# Design review: a nanobody against a Parabacteroides DUF3168 protein

The target is a DUF3168 domain-containing protein from Parabacteroides, or possibly one domain of it.

Target sequence: MADQFDIVDIVFDAVEPASTGFILYKDRSADGETKNHITVRMLPLNETEVVNKGTVNINVFVKNQSNGMPDRQLMKGTVRNIKSALRNIKHPFGMYWKSRIVWSESLGEAKEGFDCTNIRFEVITEID

Starting nanobody: EVQLVESGGGLVQAGGSLRLSCVASGINSNIKWVAWYRQPPGNERDWVATIYKGRKGYADSVKGRFTVSRDNAKNTLYLQMNSLEPEDTATYYCWDFKRDIWGQGTLVTVSS

Here is the predicted structure of the unmutated complex.
């Protein structure tokens, strides 16, 4: 049955093939990460819902180009691919999975040297 | 490109057994992303069994009768079906849930 770790794993596994060439992390990136990367972090389940409702932040970090400008084409393509993958998720155990993309928001250069986008994804799935 | 091929289907009498296989092939294919579904005649595909992150799960209708297993070295997923009933008659599919790829299916017919 689903719990918070299953939700993060399912989302991570869906994002991975949609983001070829990116380093994927659960929760937070390694210190000093300089390459294109994505973090997949579930907000605390215990603080918002007792049932299997999860909110997942998928943060996409695209390294600025050599002239210091954001690589908007790579960001745009990557975010679109991730959104498509998120919409197509089916639970590996055939359990109920209802989800939505709450927003996709540019964070500008929230991490120095990177263009940053936050995708907020909500999931409702069956209780074990 | 990942490709899935099911085998082992056939005609069997009620109470009998069959073992299905699903072989994954292709660059970076991985059987750990593969699950069993079935489509009874005239119905939608229903989940049957999965191994995911070290855990096995079964649909209620097959618990205790079916066993899913995996041979990572052969990149193969198995479904051992025991105590078969006529309602188990279906085309059995394997599905790569990471890549959203289905196999061609293997027909299982259970006669009374």
């Amino acid at each position: 049955m689903a719990d918070q770790f299953d939700i993060v794993d399912i989302v991570f596994d869906a994002v991975e093939p949609a983001s070829t060439g990116f380093i994927l992390y659960k929760d937070r990136s390694a210190d000093g990460e300089t390459k294109n990367h994505i973090t997949v972090r579930m907000l605390p389940l215990n603080e918002t819902e007792v049932v299997n409702k999860g909110t997942v932040n998928i943060n996409v970090f695209v390294k600025n180009q050599s002239n210091g400008m954001p690589d908007r084409q790579l960001m745009k393509g990557t975010v679109r691919n991730i959104k498509s993958a998120l919409r197509n998720i089916k639970h590996p155990f055939g359990m109920y999975w209802k989800s939505r993309i709450v927003w996709s928001e540019s964070l500008g250069e929230a991490k120095e040297g990177f263009d940053c986008t936050n995708i907020r994804f909500e999931v409702i799935t069956e209780i074990d | 490109e990942v490709q899935l091929v099911e085998s082992g289907g056939g005609l069997v009498q009620a109470g009998g057994s069959l073992r299905l296989s699903c072989v994954a092939s292709g660059i970076n294919s991985n059987i750990k992303w593969v699950a069993w579904y079935r489509q009874p005649p005239g119905n939608e595909r229903d989940w049957v069994a999965t191994i995911y992150k070290g855990r096995k799960g079964y649909a209620d209708s097959v618990k205790g009768r079916f066993t899913v297993s995996r041979d990572n070295a052969k990149n193969t997923l198995y479904l051992q079906m025991n105590s078969l009933e006529p309602e188990d008659t279906a085309t059995y599919y394997c599905w790569d849930f990471k890549r959203d790829i289905w196999g061609q299916g293997t027909l299982v017919t259970v006669s009374s």

All structures and binding outcomes here are computer predictions, with nothing measured. Residues are numbered sequentially along each chain, without an antibody numbering scheme.

The starting design spans an acidic target helix, including Asp6, Asp9, Asp13 and Glu16, and a target loop around Lys90, Pro92 and Phe93. Binder Lys53, Arg55 and Lys98 form salt bridges with the helix, and Trp33 rests against it. Binder Trp47, Thr50, Trp95 and Phe97 cover the loop, while Tyr52 reaches both surfaces. Each trial mutates the best design so far, called the template.

## The CDR2 and CDR3 footprint

Trial 1 changes tyrosine 52 to phenylalanine and lysine 98 to arginine. With these in place, the binder is predicted to bind worse. Position 52 in CDR2 loses the hydroxyl that can hydrogen-bond to target Asp13, while position 98 in CDR3 stays positive. No reliable pose emerges to separate their effects.

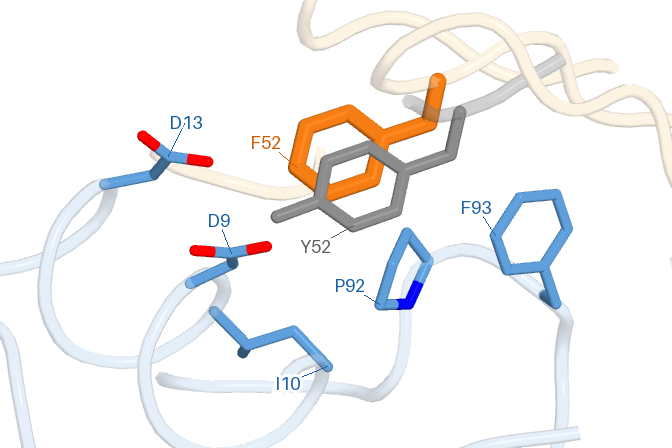
Tyrosine 52 to phenylalanine, with the old side chain gray, the new one orange, and target Asp9, Ile10, Asp13, Pro92 and Phe93 blue. Here and below, any dashes link polar atoms that lie close in one sampled model; the text goes by what most predictions agree on, which may be fewer bonds.

Trial 2, isoleucine 31 to phenylalanine with glycine 57 to lysine, seems to hurt predicted binding badly. Binder Ile31 in CDR1 has no stable contact, and Gly57 in CDR2 only grazes target Phe93. Both mutations add bulk, but the variant has no dependable pose, and these sparse contacts do not explain the loss.

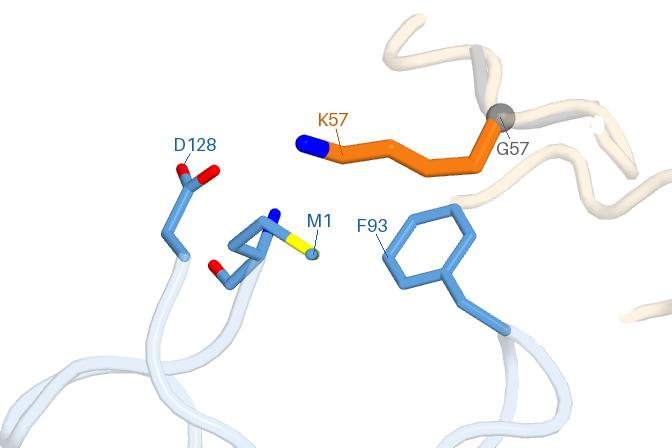
Glycine 57 to lysine, overlaid on the template's pose, with target Met1, Phe93 and Asp128.

Trial 3 changes tryptophan 95 to glutamate and phenylalanine 97 to methionine, which sharply lowers predicted affinity. In the template these CDR3 rings lie against target Lys90 and Pro92, respectively. Without them the binder's placement is uncertain, suggesting that the loop favors broad aromatic surfaces.

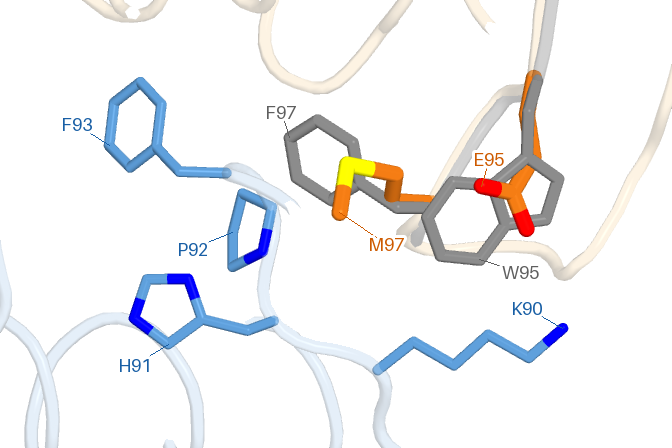
Tryptophan 95 to glutamate and phenylalanine 97 to methionine, overlaid on the template's pose, with target Lys90 through Phe93.

## Along the acidic helix

After trial 4, lysine 56 to isoleucine and lysine 98 to arginine, the modelled binder likely binds tighter. Position 56 only brushes target Phe93 before and after. Binder Arg98 keeps the salt bridge to target Glu16 and the packing against Asp13, Glu16 and Pro17, and adds a hydrogen bond to the Asp13 backbone. That bond may explain the gain, though neither mutation is tested alone. Both enter the template.

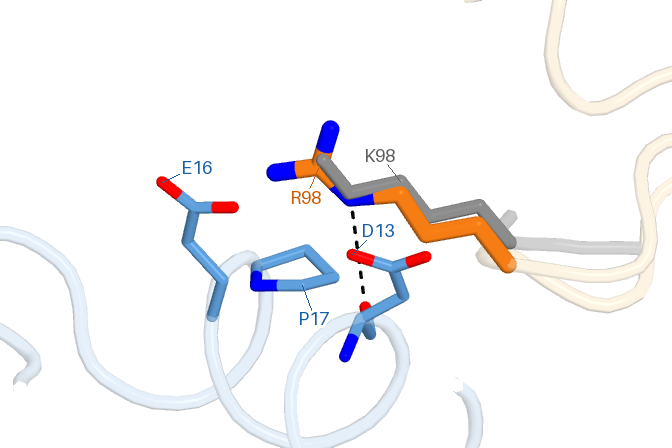
Lysine 98 to arginine, with target Asp13, Glu16 and Pro17.

Trial 5 changes arginine 55 to glutamine and arginine 98 to tyrosine. Against the template, it loses heavily on predicted binding. Binder Arg55 pairs with target Asp6 and Asp128, and binder Arg98 with target Glu16. Neutral replacements cannot keep those salt bridges, which may be why no convincing pose remains.

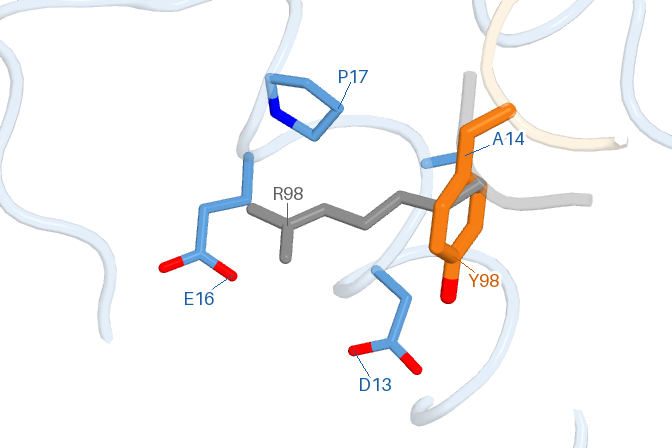
Arginine 98 to tyrosine, with target Asp13, Ala14, Glu16 and Pro17.

With tyrosine 52 to glutamate and arginine 55 to leucine in place, trial 6 is expected to bind far worse. It removes a ring lying against target Pro92 and Phe93 and makes CDR2 more negative beside an acidic helix. Either could matter, but the new contacts are unresolved.

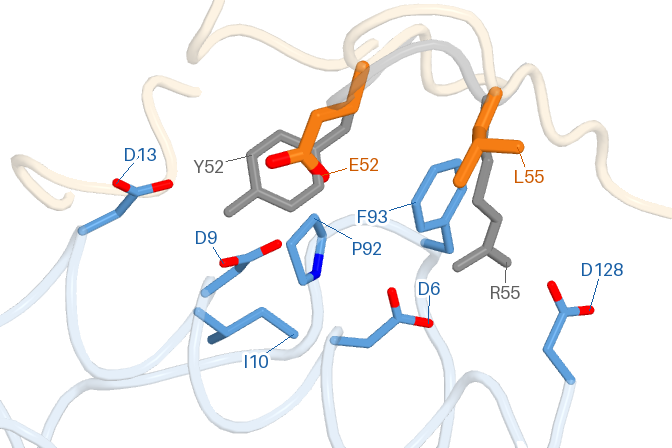
Tyrosine 52 to glutamate and arginine 55 to leucine, overlaid on the template's pose, with target residues including Asp6, Asp13, Phe93 and Asp128.

Trial 7, lysine 53 to tryptophan with tryptophan 95 to tyrosine, seems neutral for predicted binding. Position 53 trades its salt bridge with target Asp13 for a hydrogen bond, and binder Tyr95 still meets target Lys90. Elsewhere, binder Phe97 gains contact with that lysine, while binder Arg55 loses its bridge to target Asp6. Such exchanges may cancel, and the template stays.

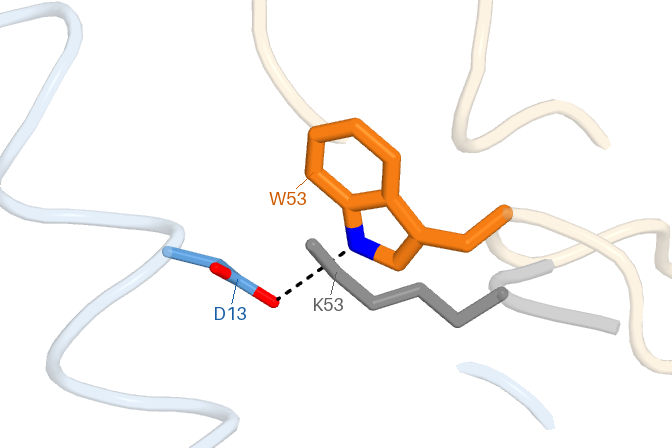
Lysine 53 to tryptophan beside target Asp13, with the old binder overlaid on the new pose.

Trial 8 changes tyrosine 52 to glutamine and arginine 98 to isoleucine, which greatly lowers computed affinity. Glutamine can hydrogen-bond but offers no ring to target Pro92 and Phe93, and isoleucine cannot form a salt bridge with target Glu16. With no trustworthy pose, the loss cannot be assigned to either.

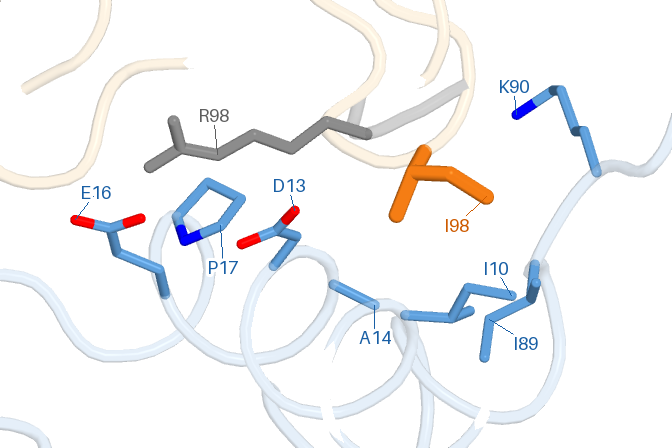
Arginine 98 to isoleucine, with target residues including Asp13, Ala14, Glu16 and Pro17.

After trial 9, tyrosine 52 to asparagine and arginine 98 to threonine, the binder is predicted to bind much more loosely. These short polar side chains probably cannot cover the same target surface, around Pro92 and Glu16 respectively, and the binder finds no clear seat.

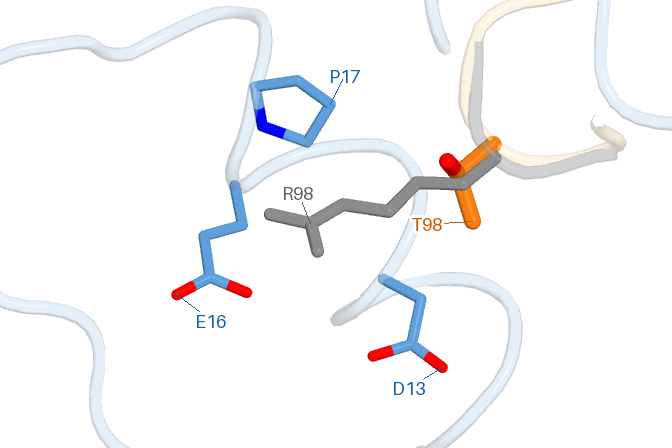
Arginine 98 to threonine, overlaid on the template's pose, with target Asp13, Glu16 and Pro17.

## Between the helix and the Pro92 loop

Trial 10 changes phenylalanine 97 to tryptophan and arginine 98 to isoleucine. Against the template, it likely wins on modelled binding. Binder Trp97 keeps the contact with target Pro92 and adds packing and a backbone-to-backbone hydrogen bond with Lys90. Binder Ile98 gives up the salt bridge to target Glu16 and sits against Asp13 and Ala14, while binder Trp33 gains target Pro17.

Both mutations are carried forward. A charge at position 98 appears dispensable here, which points toward the loss of binder Tyr52 as the problem in trial 8.

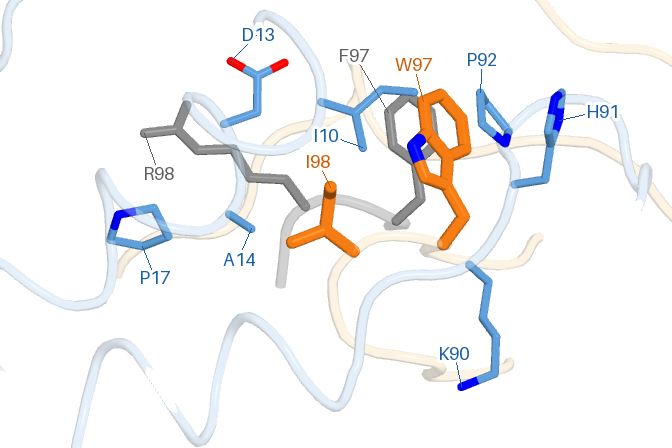
Phenylalanine 97 to tryptophan and arginine 98 to isoleucine, with target residues including Asp13, Ala14, Lys90 and Pro92.

With tyrosine 52 to phenylalanine and glycine 57 to isoleucine in place, trial 11 is predicted to bind about the same. The pose shifts, moving position 52 from target Asp13, Pro92 and Phe93 to Ala2, Asp6 and Ile127, still touching Ile10. Binder Ile57 reaches target Ile127 and Asp128. This packing may offset lost hydrogen bonds, including that from binder Thr50 to the target Pro92 backbone. Neither mutation is kept.

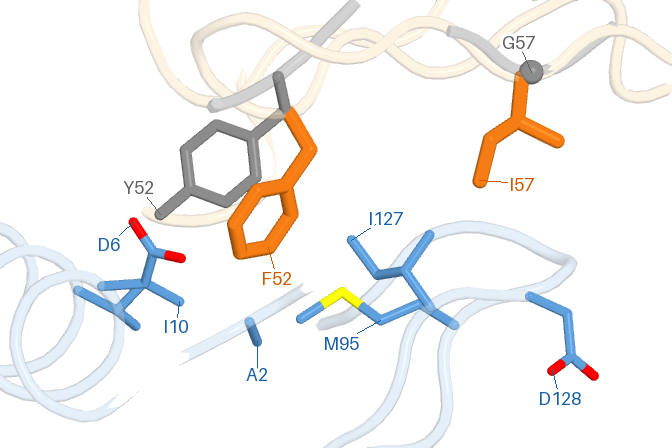
Tyrosine 52 to phenylalanine and glycine 57 to isoleucine, with the old binder overlaid on the new pose near target Ala2, Asp6, Ile10, Ile127 and Asp128.

Trial 12, alanine 35 to tyrosine with tyrosine 52 to threonine, seems to hurt computed binding severely. Binder Ala35 in CDR1 only skims target Pro92, so a tyrosine might crowd the loop. Threonine also lacks the ring that spans target Ile10, Pro92 and Phe93. No firm pose distinguishes these explanations.

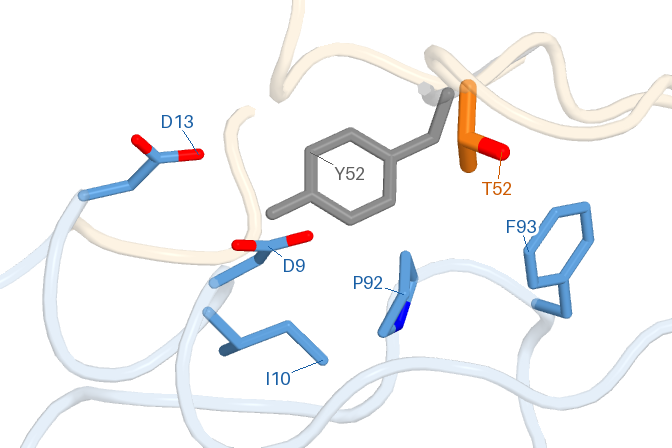
Tyrosine 52 to threonine, overlaid on the template's pose, with target Asp9, Ile10, Asp13, Pro92 and Phe93.

Trial 13 changes tyrosine 52 to aspartate and tryptophan 95 to tyrosine, which steeply lowers predicted affinity. The variant cannot be placed reliably. Tyrosine at 95 preserves contact with target Lys90 in trial 7, so suspicion falls on binder Asp52, which replaces a ring with a negative charge near target Asp13.

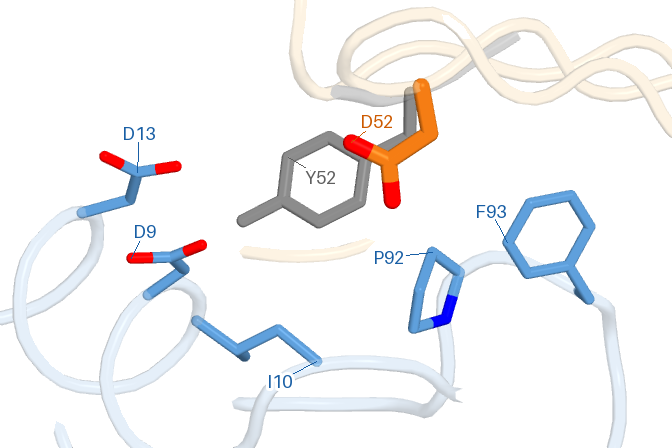
Tyrosine 52 to aspartate, overlaid on the template's pose, with target Asp9, Ile10, Asp13, Pro92 and Phe93.

After trial 14, asparagine 28 to aspartate and tyrosine 52 to phenylalanine, the modelled binder likely binds more loosely. Position 28 loses its faint contact with target Pro17. Binder Phe52 keeps the ring's packing but cannot hydrogen-bond to target Asp13, and binder Trp97 loses its hold on target Lys90. The hydroxyl may matter in this pose, though the added charge could contribute.

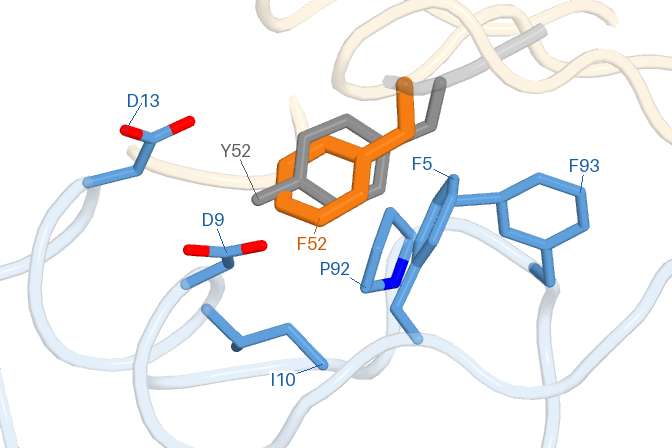
Tyrosine 52 to phenylalanine, with target Phe5, Asp9, Ile10, Asp13, Pro92 and Phe93.

## The rim near Pro17 and Phe93

Trial 15 changes isoleucine 56 to leucine and arginine 99 to threonine. Against the template, it likely loses on predicted binding. Position 56 still only grazes target Phe93, and position 99 gives up marginal contacts with target Pro17 and Asn88. These small differences do not clearly explain the result.

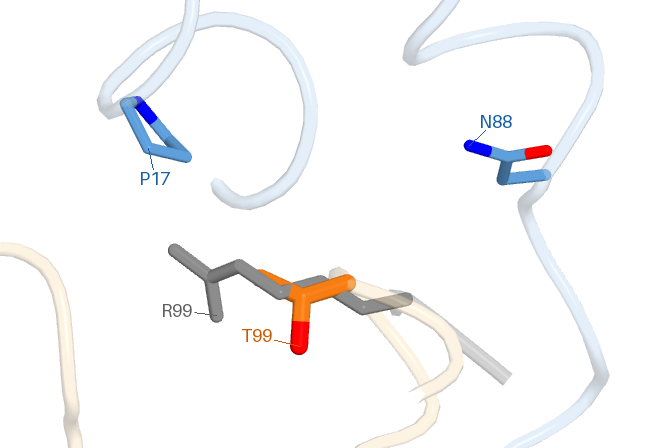
Arginine 99 to threonine, with target Pro17 and Asn88.

With arginine 55 to serine and isoleucine 98 to leucine in place, trial 16 is expected to bind far worse. Position 55 still meets target Phe93, and position 98 still meets target Asp13 and Ala14. Binder Trp33 loses target Pro17, which seems too little to explain the drop. Reduced positive charge near an acidic surface may contribute.

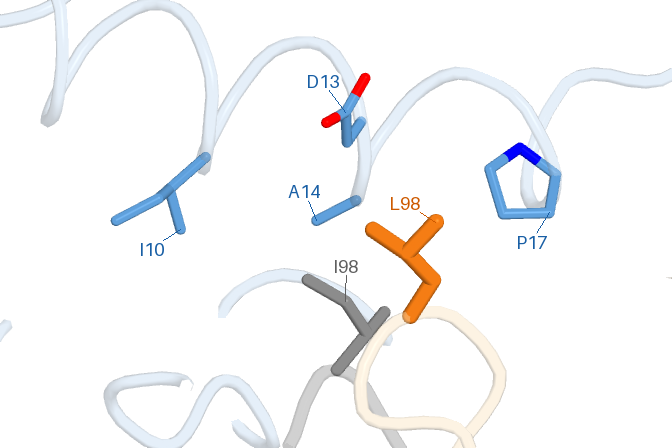
Isoleucine 98 to leucine, with target Ile10, Asp13, Ala14 and Pro17.

## The loop backbone and the Asp9 face

Trial 17, threonine 50 to methionine with tryptophan 97 to methionine, seems very damaging to predicted binding. In the template these residues lie against the target loop and hydrogen-bond to its backbone at Pro92 and Lys90, respectively. Flexible methionines may fit it poorly, and no well-defined pose results.

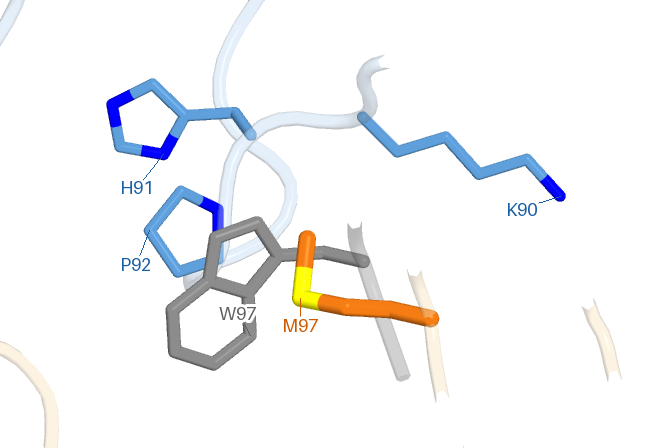
Tryptophan 97 to methionine, with target Lys90, His91 and Pro92.

Trial 18 changes lysine 53 to tyrosine and tryptophan 97 to valine, which sharply lowers modelled affinity. The charge that pairs with target Asp13 and the ring covering target Lys90 and Pro92 both go, leaving the pose uncertain. Because trial 7 tolerates an aromatic at 53, the small valine is the likelier cause.

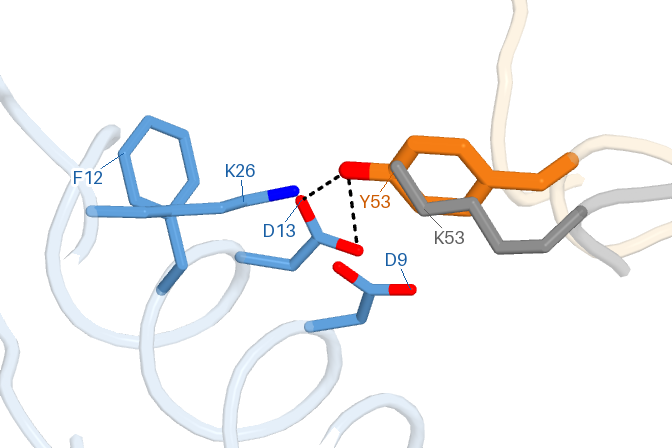
Lysine 53 to tyrosine, with target Asp9, Phe12, Asp13 and Lys26.

After trial 19, lysine 53 to glutamate and glycine 57 to isoleucine, the binder is predicted to bind tighter. The pose shifts, and position 57 trades a glancing contact with target Phe93 for packing against Ile127. Binder Asn28 gains a hydrogen bond to target Glu16, while binder Thr50 loses its bond to the target Pro92 backbone.

Binder Glu53 gives up the salt bridge to target Asp13 and sits near Asp6 and Asp9, where repulsion is expected. The gain may therefore come from the new pose as a whole, and neither mutation can take sole credit. Both are kept.

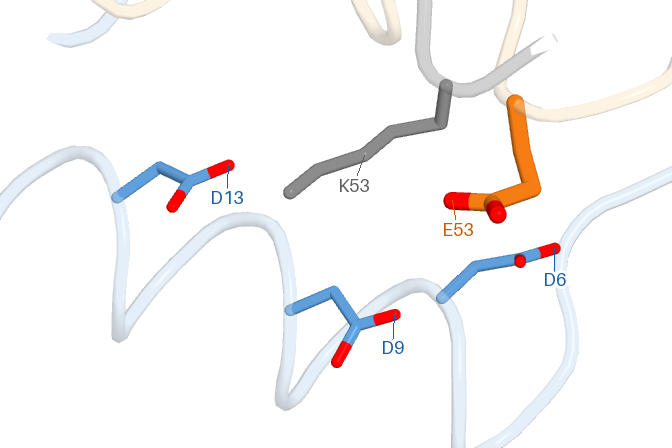
Lysine 53 to glutamate, with target Asp6, Asp9 and Asp13.

## The whole interface

The trial 19 design is the best overall, with far better predicted binding than the start, though its modelled interface is only moderately certain. It carries lysine 53 to glutamate, lysine 56 to isoleucine, glycine 57 to isoleucine, phenylalanine 97 to tryptophan and lysine 98 to isoleucine.

Final sequence: EVQLVESGGGLVQAGGSLRLSCVASGINSNIKWVAWYRQPPGNERDWVATIYEGRIIYADSVKGRFTVSRDNAKNTLYLQMNSLEPEDTATYYCWDWIRDIWGQGTLVTVSS

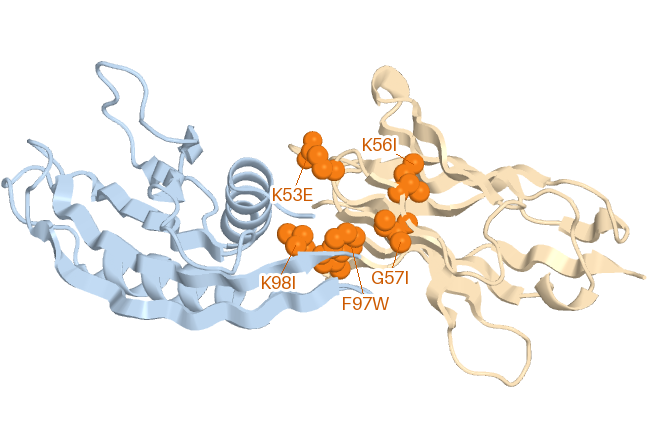
The final complex, with the target pale blue, the binder pale orange and side chains that differ from the start as orange spheres.

The predictions favor aromatic cover for the target loop from Lys90 to Phe93, supplied by binder Trp47, Trp95 and Trp97. They also favor a ring at binder position 52, preferably tyrosine, which ends up against target Ala2, Asp6, Ile10, Met95 and Ile127. Isoleucine appears to suit position 57, against target Ile127, and position 98, against target Ile10, Asp13 and Ala14.

Along the acidic helix, the favored design offers hydrogen bonds from binder Asn28, Asn30 and Trp33 and salt bridges from Lys32 and Arg99. Positive charge appears optional at 53 and 98.

The predictions argue against non-aromatic residues at binder positions 52 and 97, and against replacing Arg55, since every such variant fares far worse. Because all mutations come in pairs, these preferences for individual positions remain inferences.